# Designing a nanobody against a TfoX/Sxy family protein

The target is a TfoX/Sxy family DNA transformation protein from Microbacteriaceae.

Target sequence: MTCALAEVVNIGPRLAAGLRGIGIDDLEELRREGAMPVWERLRRVDSFDCVHSLLALEGAIQGVRWHLLPVERRTELADFARRRNS

Starting nanobody, numbered sequentially rather than by an antibody scheme: QVQLVESGGGLVQPGGSLRLSCAASGIPVRYRNVGWYRQAPGKQRELVARSKTERRTVYADSVKGRFTISRDNDKSTVYLQMNSLKPEDTAVYYCNIRYFDPETGELAESWGQGTQVTVSS

This is the structural model for those sequences.
Amino acid sequence: MTCALAEVVNIGPRLAAGLRGIGIDDLEELRREGAMPVWERLRRVDSFDCVHSLLALEGAIQGVRWHLLPVERRTELADFARRRNS
Amino acid sequence: QVQLVESGGGLVQPGGSLRLSCAASGIPVRYRNVGWYRQAPGKQRELVARSKTERRTVYADSVKGRFTISRDNDKSTVYLQMNSLKPEDTAVYYCNIRYFDPETGELAESWGQGTQVTVSS
Repeated sequence: MTCALAEVVNIGPRLAAGLRGIGIDDLEELRREGAMPVWERLRRVDSFDCVHSLLALEGAIQGVRWHLLPVERRTELADFARRRNS
Repeated sequence: QVQLVESGGGLVQPGGSLRLSCAASGIPVRYRNVGWYRQAPGKQRELVARSKTERRTVYADSVKGRFTISRDNDKSTVYLQMNSLKPEDTAVYYCNIRYFDPETGELAESWGQGTQVTVSS
């Protein structure tokens, strides 16, 4: 079911506004594009360049609080973000 | 300061074509959610075309197949190619950009002043 961004786990009002600013308007669109590509776009145009923003997006896609993502997945995402931010 | 300036409007015969331009300053258009709206006299402003991403666009049903939105990221410019124009396309056309405003933490919009398109015999 498609959910408005404001109702999605891990997505607060500030991140929701950021997502809408790059053309992501609901959870289905976020899932279609994926956390990593969306995070890349956010970091290039907005102030959402921290690892927690990437974890928040992936958790939202999976429907879980980001800290409940498997350690392996969190490590993968952290490595991805580190390489882009260095 | 985000500013949008439309140009390219004018008077054209039915079946004709026009290309609208929207020059953006103070913000790049790359990765941004950009669009064209129009407002005819006595009517509410309505969406014509929106480029949500480089690959995702939305068109009003009344303009599908006739209008094309595009952008030139290097020139920070958004375009609307309008073909097969009809009298019902007569309106003021506005460029729109949606972006995150870090000062407010909210989604912001900026609009141009509009450019008149008149399709008349």

All structures and changes in binding described here are computed predictions, and none has been confirmed by measurement.

## CDR1 and its companion loops

What happens with asparagine in place of Arg32, in the binder's CDR1?

Result: Predicted binding is weaker than for the starting design. The arginine rests against the target's Val45 and hydrogen-bonds to its backbone, whereas the candidate has no reliable bound pose. Asparagine can also donate hydrogen bonds, but it may be too short to reach.

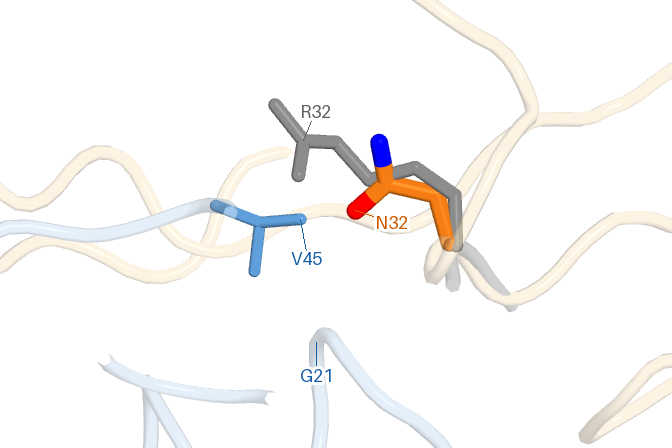
Asparagine (orange) in place of the binder's Arg32 (gray), overlaid on the earlier pose beside target Gly21 and Val45 (blue). The close-ups each come from a single predicted structure, whose polar contacts are dashed; the text counts only contacts that most of the models share.

What about alanine in place of the binder's Arg32, asparagine in place of Lys52 in CDR2, and glutamate in place of Leu107 in CDR3?

Result: Predicted affinity falls sharply. In the starting design, Lys52 forms salt bridges with the target's Asp25 and Glu29, and Leu107 lies against the target's Ala17 and Arg20. The candidate alters both, removes the arginine that holds target Val45, and cannot be placed with confidence. No single substitution can be assigned the loss.

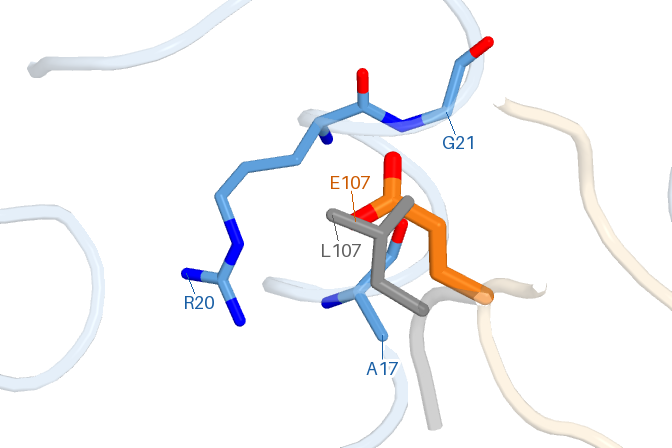
Glutamate in place of Leu107, overlaid on the earlier pose near target Ala17, Arg20 and Gly21.

How does the binder fare with isoleucine in place of Tyr31 in CDR1?

Result: It is expected to be a much weaker binder. Tyrosine lies against the target's Arg41, Arg44 and Val45 and hydrogen-bonds to Arg44. No dependable pose emerges for isoleucine, whose short, branched side chain probably cannot cover arginines as a flat ring does.

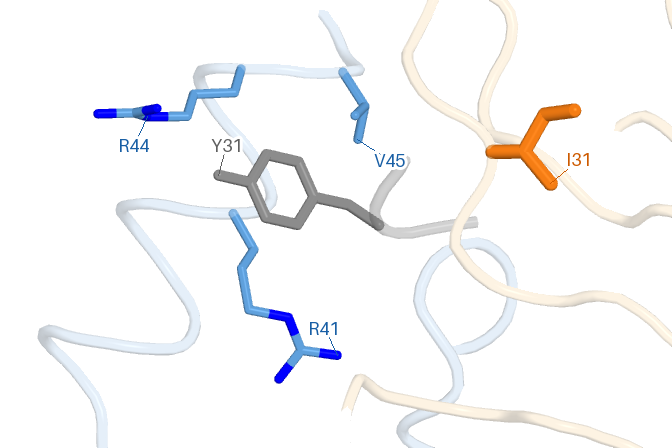
Isoleucine in place of Tyr31, overlaid on the earlier pose near target Arg41, Arg44 and Val45.

What does leucine in place of Pro102 do in the binder's CDR3?

Result: Predicted affinity falls. Proline only grazes the target's Arg14, and the candidate's placement is uncertain, so contacts explain little. Proline's restricted backbone may help shape the loop.

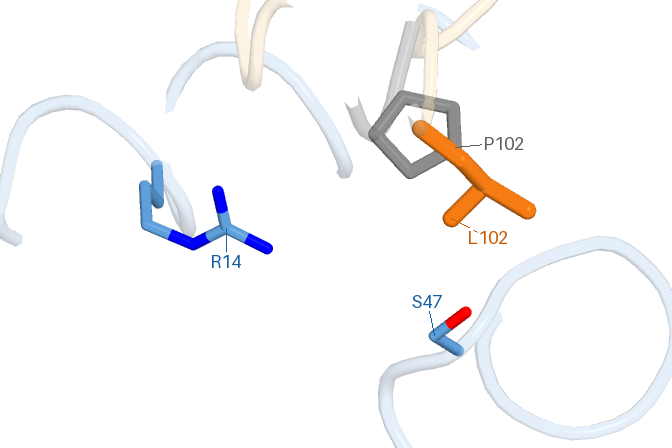
Leucine in place of Pro102, with target Arg14 and Ser47.

What if the binder takes arginine in place of Tyr31, serine in place of Arg56 in CDR2, and isoleucine in place of Leu107?

Result: Predicted binding is far weaker, and the starting design remains the best design so far. The candidate finds no convincing pose. Trading the ring for a positive charge beside the target's Arg41 and Arg44 could cause repulsion, although the other substitutions may also contribute.

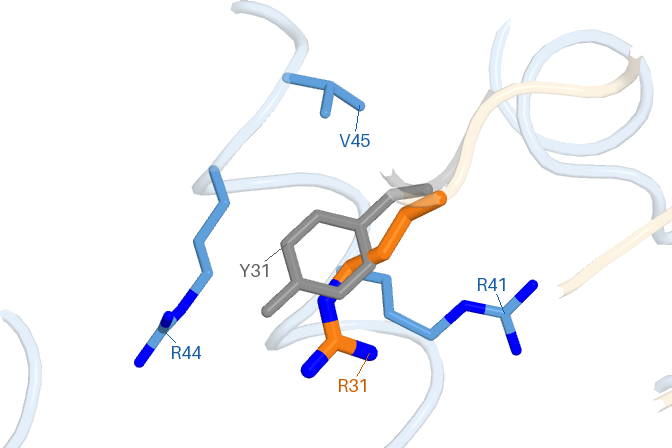
Arginine in place of Tyr31, overlaid on the earlier pose near target Arg41, Arg44 and Val45.

## The acidic patch and the surface facing CDR3

What comes of leucine in place of the binder's Arg56, with nothing else changed?

Result: Predicted affinity rises, making this the best design so far. Arginine forms salt bridges with the target's Glu29 and Glu33 and a hydrogen bond to the Gly23 backbone, but it also sits near the target's own Arg32. Leucine gives up those bonds and simply rests against Glu29. Relief from like-charge repulsion may outweigh the loss, so a salt bridge is best judged together with its neighbours.

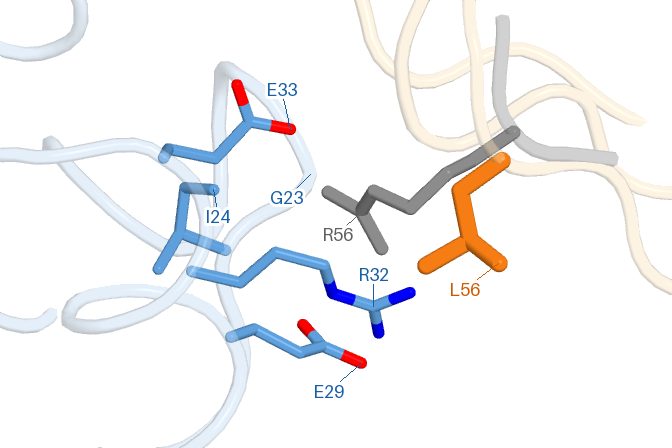
Leucine in place of Arg56, with target Gly23, Glu29, Arg32 and Glu33.

With Leu56 carried forward, what is the effect of leucine in place of Phe100 in the binder's CDR3?

Result: Predicted binding is about the same, and Phe100 stays. Both side chains nestle against the target's Arg14, Ala17, Gly18, Asp46 and Phe48. This suggests that a hydrophobic group of suitable size is enough here, with or without a ring.

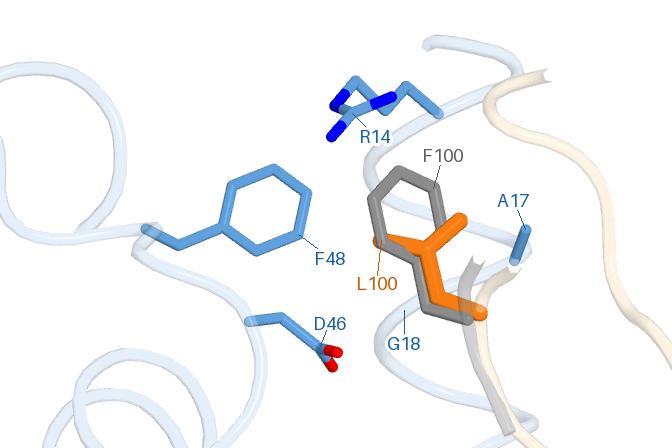
Leucine in place of Phe100, among target Arg14, Ala17, Gly18, Asp46 and Phe48.

How does tyrosine in place of the binder's Lys52 compare?

Result: This candidate is expected to be a far weaker binder. Lysine lies over the target's Gly23 and pairs its charge with Asp25 and Glu29. Tyrosine is neutral and bulkier, and either property could explain why no trustworthy pose is found.

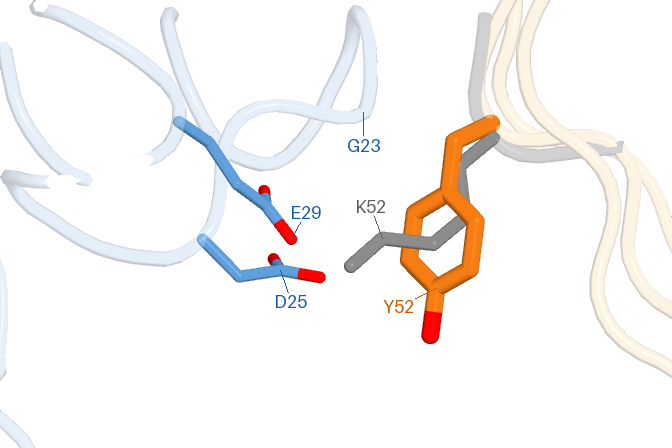
Tyrosine in place of Lys52, overlaid on the earlier pose near target Gly23, Asp25 and Glu29.

## Around the target's Gly23 and Val45

What follows from serine in place of Asn33 in the binder's CDR1?

Result: Predicted binding is stronger, and Ser33 joins Leu56 in the best design so far. Asn33 hydrogen-bonds to the target's backbone at Arg20, makes a backbone-to-backbone bond with Gly21 and leans on Gly23. Serine only brushes these residues, and the binder's Arg98 now approaches the like-charged Arg20. These contacts do not explain the gain, though a smaller residue might let the surrounding loops settle more comfortably.

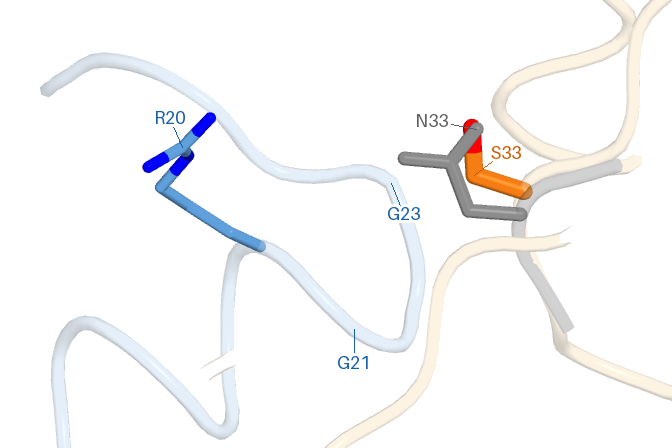
Serine in place of Asn33, with target Arg20, Gly21 and Gly23.

What happens with phenylalanine in place of the binder's Tyr31?

Result: Predicted affinity is essentially unchanged, so the candidate is not adopted. Phenylalanine loses the hydrogen bond to the target's Arg44 but still covers Arg41, Arg44 and Val45. Set beside the isoleucine outcome, this implies that the ring matters more than its hydroxyl.

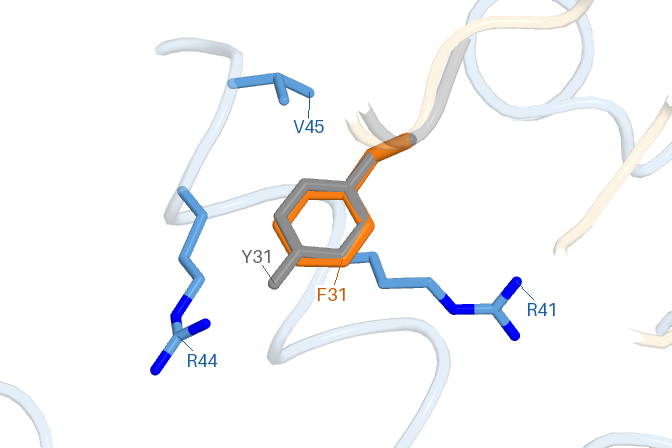
Phenylalanine in place of Tyr31, with target Arg41, Arg44 and Val45.

And what about phenylalanine in place of the binder's Lys52?

Result: Predicted affinity falls steeply. Lysine's salt bridges to the target's Asp25 and Glu29 are no longer possible, and the bound arrangement becomes uncertain. Both aromatic replacements fare badly, which points to a need for positive charge, a slender shape or both.

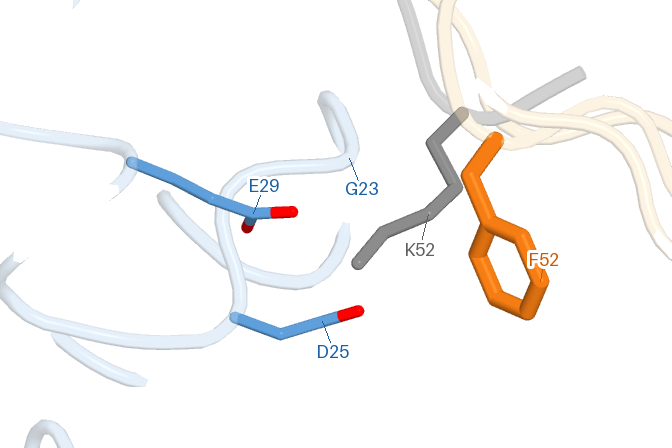
Phenylalanine in place of Lys52, with target Gly23, Asp25 and Glu29.

Now that the binder carries Ser33 and Leu56, how does asparagine in place of its Arg32 fare?

Result: Predicted binding is again weaker. Asparagine loses arginine's hold on the target's Val45 and only skims Gly21, Ile22 and Arg41. The binder's Ser33 gains a backbone hydrogen bond with target Gly21, but Tyr31 slips off target Arg41 and Val45, and Lys52 fits less closely against target Asp25. The long arginine may therefore help seat other parts of the interface.

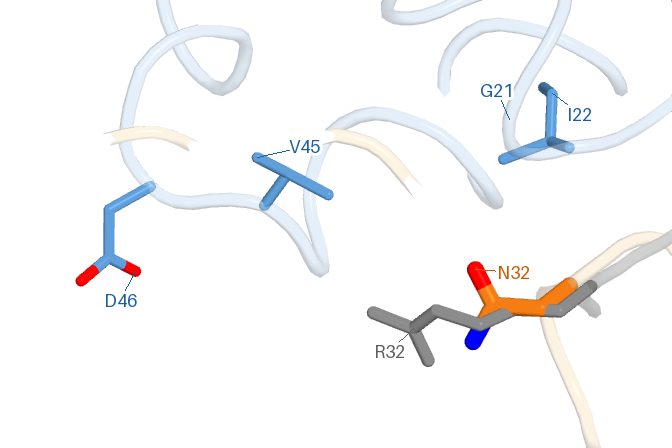
Asparagine in place of the binder's Arg32, with target Gly21, Ile22, Val45 and Asp46.

What does phenylalanine in place of Arg30 do in the binder's CDR1?

Result: Predicted binding holds about level, and the substitution is left behind. Phenylalanine settles against the target's Val45, which arginine scarcely reaches, and the binder's Thr53 gains a hydrogen bond to target Glu33. Added contacts do not always raise predicted affinity.

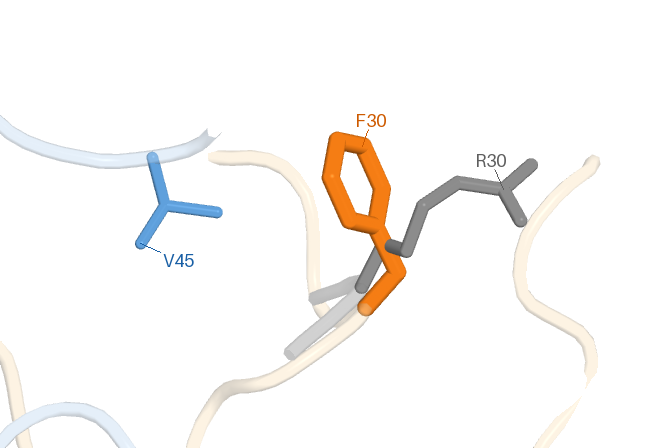
Phenylalanine in place of Arg30, with target Val45.

## The helices around the target's Arg14 and Arg41

Within the binder's CDR3, what comes of glycine in place of Phe100, proline in place of Gly105, and valine in place of Leu107?

Result: Predicted binding is much weaker. In the best design so far, Phe100 covers the patch around target Phe48, Gly105 lightly touches target Pro13, Arg14 and Ala17, and Leu107 meets target Arg20. The candidate has no well-defined pose. Glycine removes a hydrophobic side chain, proline restricts the backbone and valine shortens the reach, and any of these could be responsible.

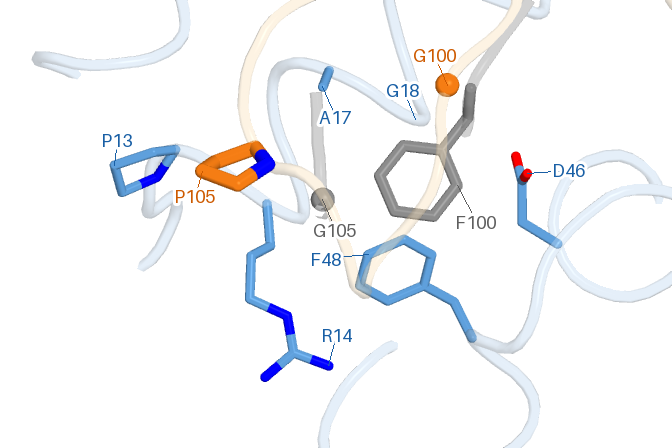
Glycine in place of Phe100 and proline in place of Gly105, with target Pro13, Arg14, Ala17 and Phe48.

What if the binder takes glutamate in place of Arg30, phenylalanine in place of Tyr31, and tyrosine in place of Thr53 in CDR2?

Result: The candidate is expected to be a stronger binder, and all three substitutions enter the best design so far. Threonine rests only on the target's Gly23, while tyrosine spreads across Ile22, Gly23, Ile24, Glu33, Val38 and Arg41. Its backbone hydrogen-bonds with those of Ile22 and Gly23, and its hydroxyl bonds to the backbone of target Pro37.

Next door, the binder's Glu54 gains a salt bridge with target Arg41. Phe31 preserves the ring's packing, and Glu30 has no lasting contact with the target. Tyr53 shows the most visible change, but the substitutions arrive together, so its share of the gain is unknown.

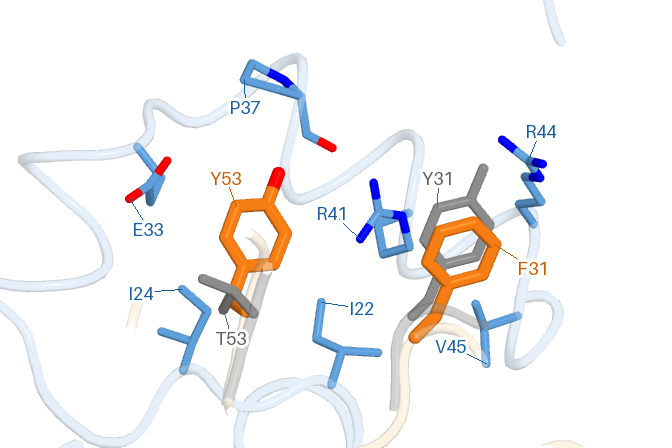
Tyrosine in place of Thr53 and phenylalanine in place of Tyr31, with target Ile22, Ile24, Glu33, Pro37, Arg41, Arg44 and Val45.

How does tryptophan in place of the binder's Tyr53 compare?

Result: Predicted affinity falls, so Tyr53 stays. Tryptophan occupies much the same site and hydrogen-bonds to the target's Glu33, but the bonds to the backbone at Ile22, Gly23 and Pro37 disappear. The larger ring may keep CDR2 from lying as closely against the target.

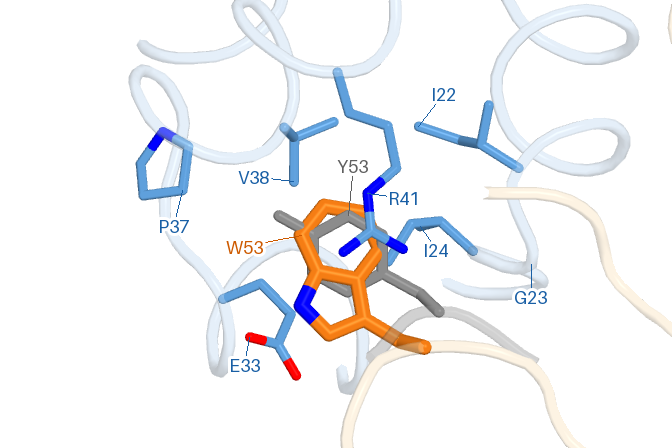
Tryptophan in place of Tyr53, with target Ile22, Gly23, Glu33, Pro37 and Arg41.

What about tryptophan in place of the binder's Phe100?

Result: Predicted binding is far weaker. Phenylalanine fits between the target's Arg14, Ala17 and Gly18 on a helix and Asp46 and Phe48 nearby, whereas tryptophan yields no credible pose. Since leucine is tolerated, excess bulk is a likely cause.

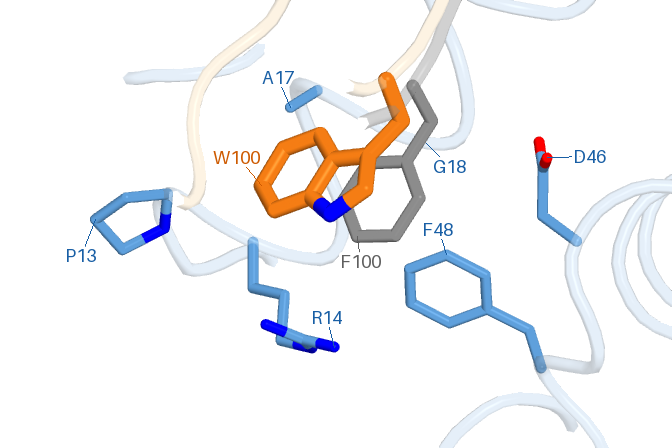
Tryptophan in place of Phe100, overlaid on the earlier pose near target Arg14, Ala17, Gly18, Asp46 and Phe48.

## The whole interface

The best design overall carries Glu30, Phe31, Ser33, Tyr53 and Leu56. It is expected to be a much stronger binder than the starting nanobody, and its interface is modelled with moderate confidence.

Final sequence: QVQLVESGGGLVQPGGSLRLSCAASGIPVEFRSVGWYRQAPGKQRELVARSKYERLTVYADSVKGRFTISRDNDKSTVYLQMNSLKPEDTAVYYCNIRYFDPETGELAESWGQGTQVTVSS

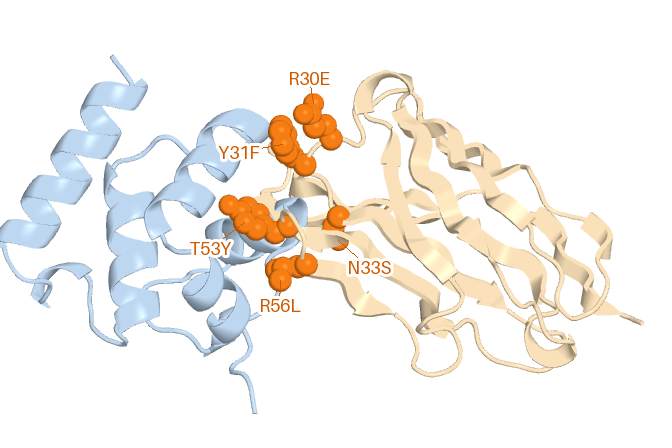
The final complex, with the target in pale blue, the binder in pale orange and side chains that differ from the start as orange spheres.

The predictions favor a binder that engages this target with all three loops. In CDR1, they favor an aromatic ring at position 31 against the target's Arg41, Arg44 and Val45. They also prefer arginine at 32, which pairs with target Asp46 in the final model, and serine over asparagine at 33.

In CDR2, they favor lysine at 52 for the target's Asp25 and Glu29, and uncharged leucine at 56 near the target's Arg32. Tyrosine at 53 offers both broad packing and hydrogen bonds to the target's backbone, with Glu54 alongside pairing with target Arg41. In CDR3, they favor phenylalanine or leucine at 100 and proline at 102.

They argue against isoleucine at 31, a short side chain at 32, a neutral ring at 52, and the bulk of tryptophan at either 53 or 100.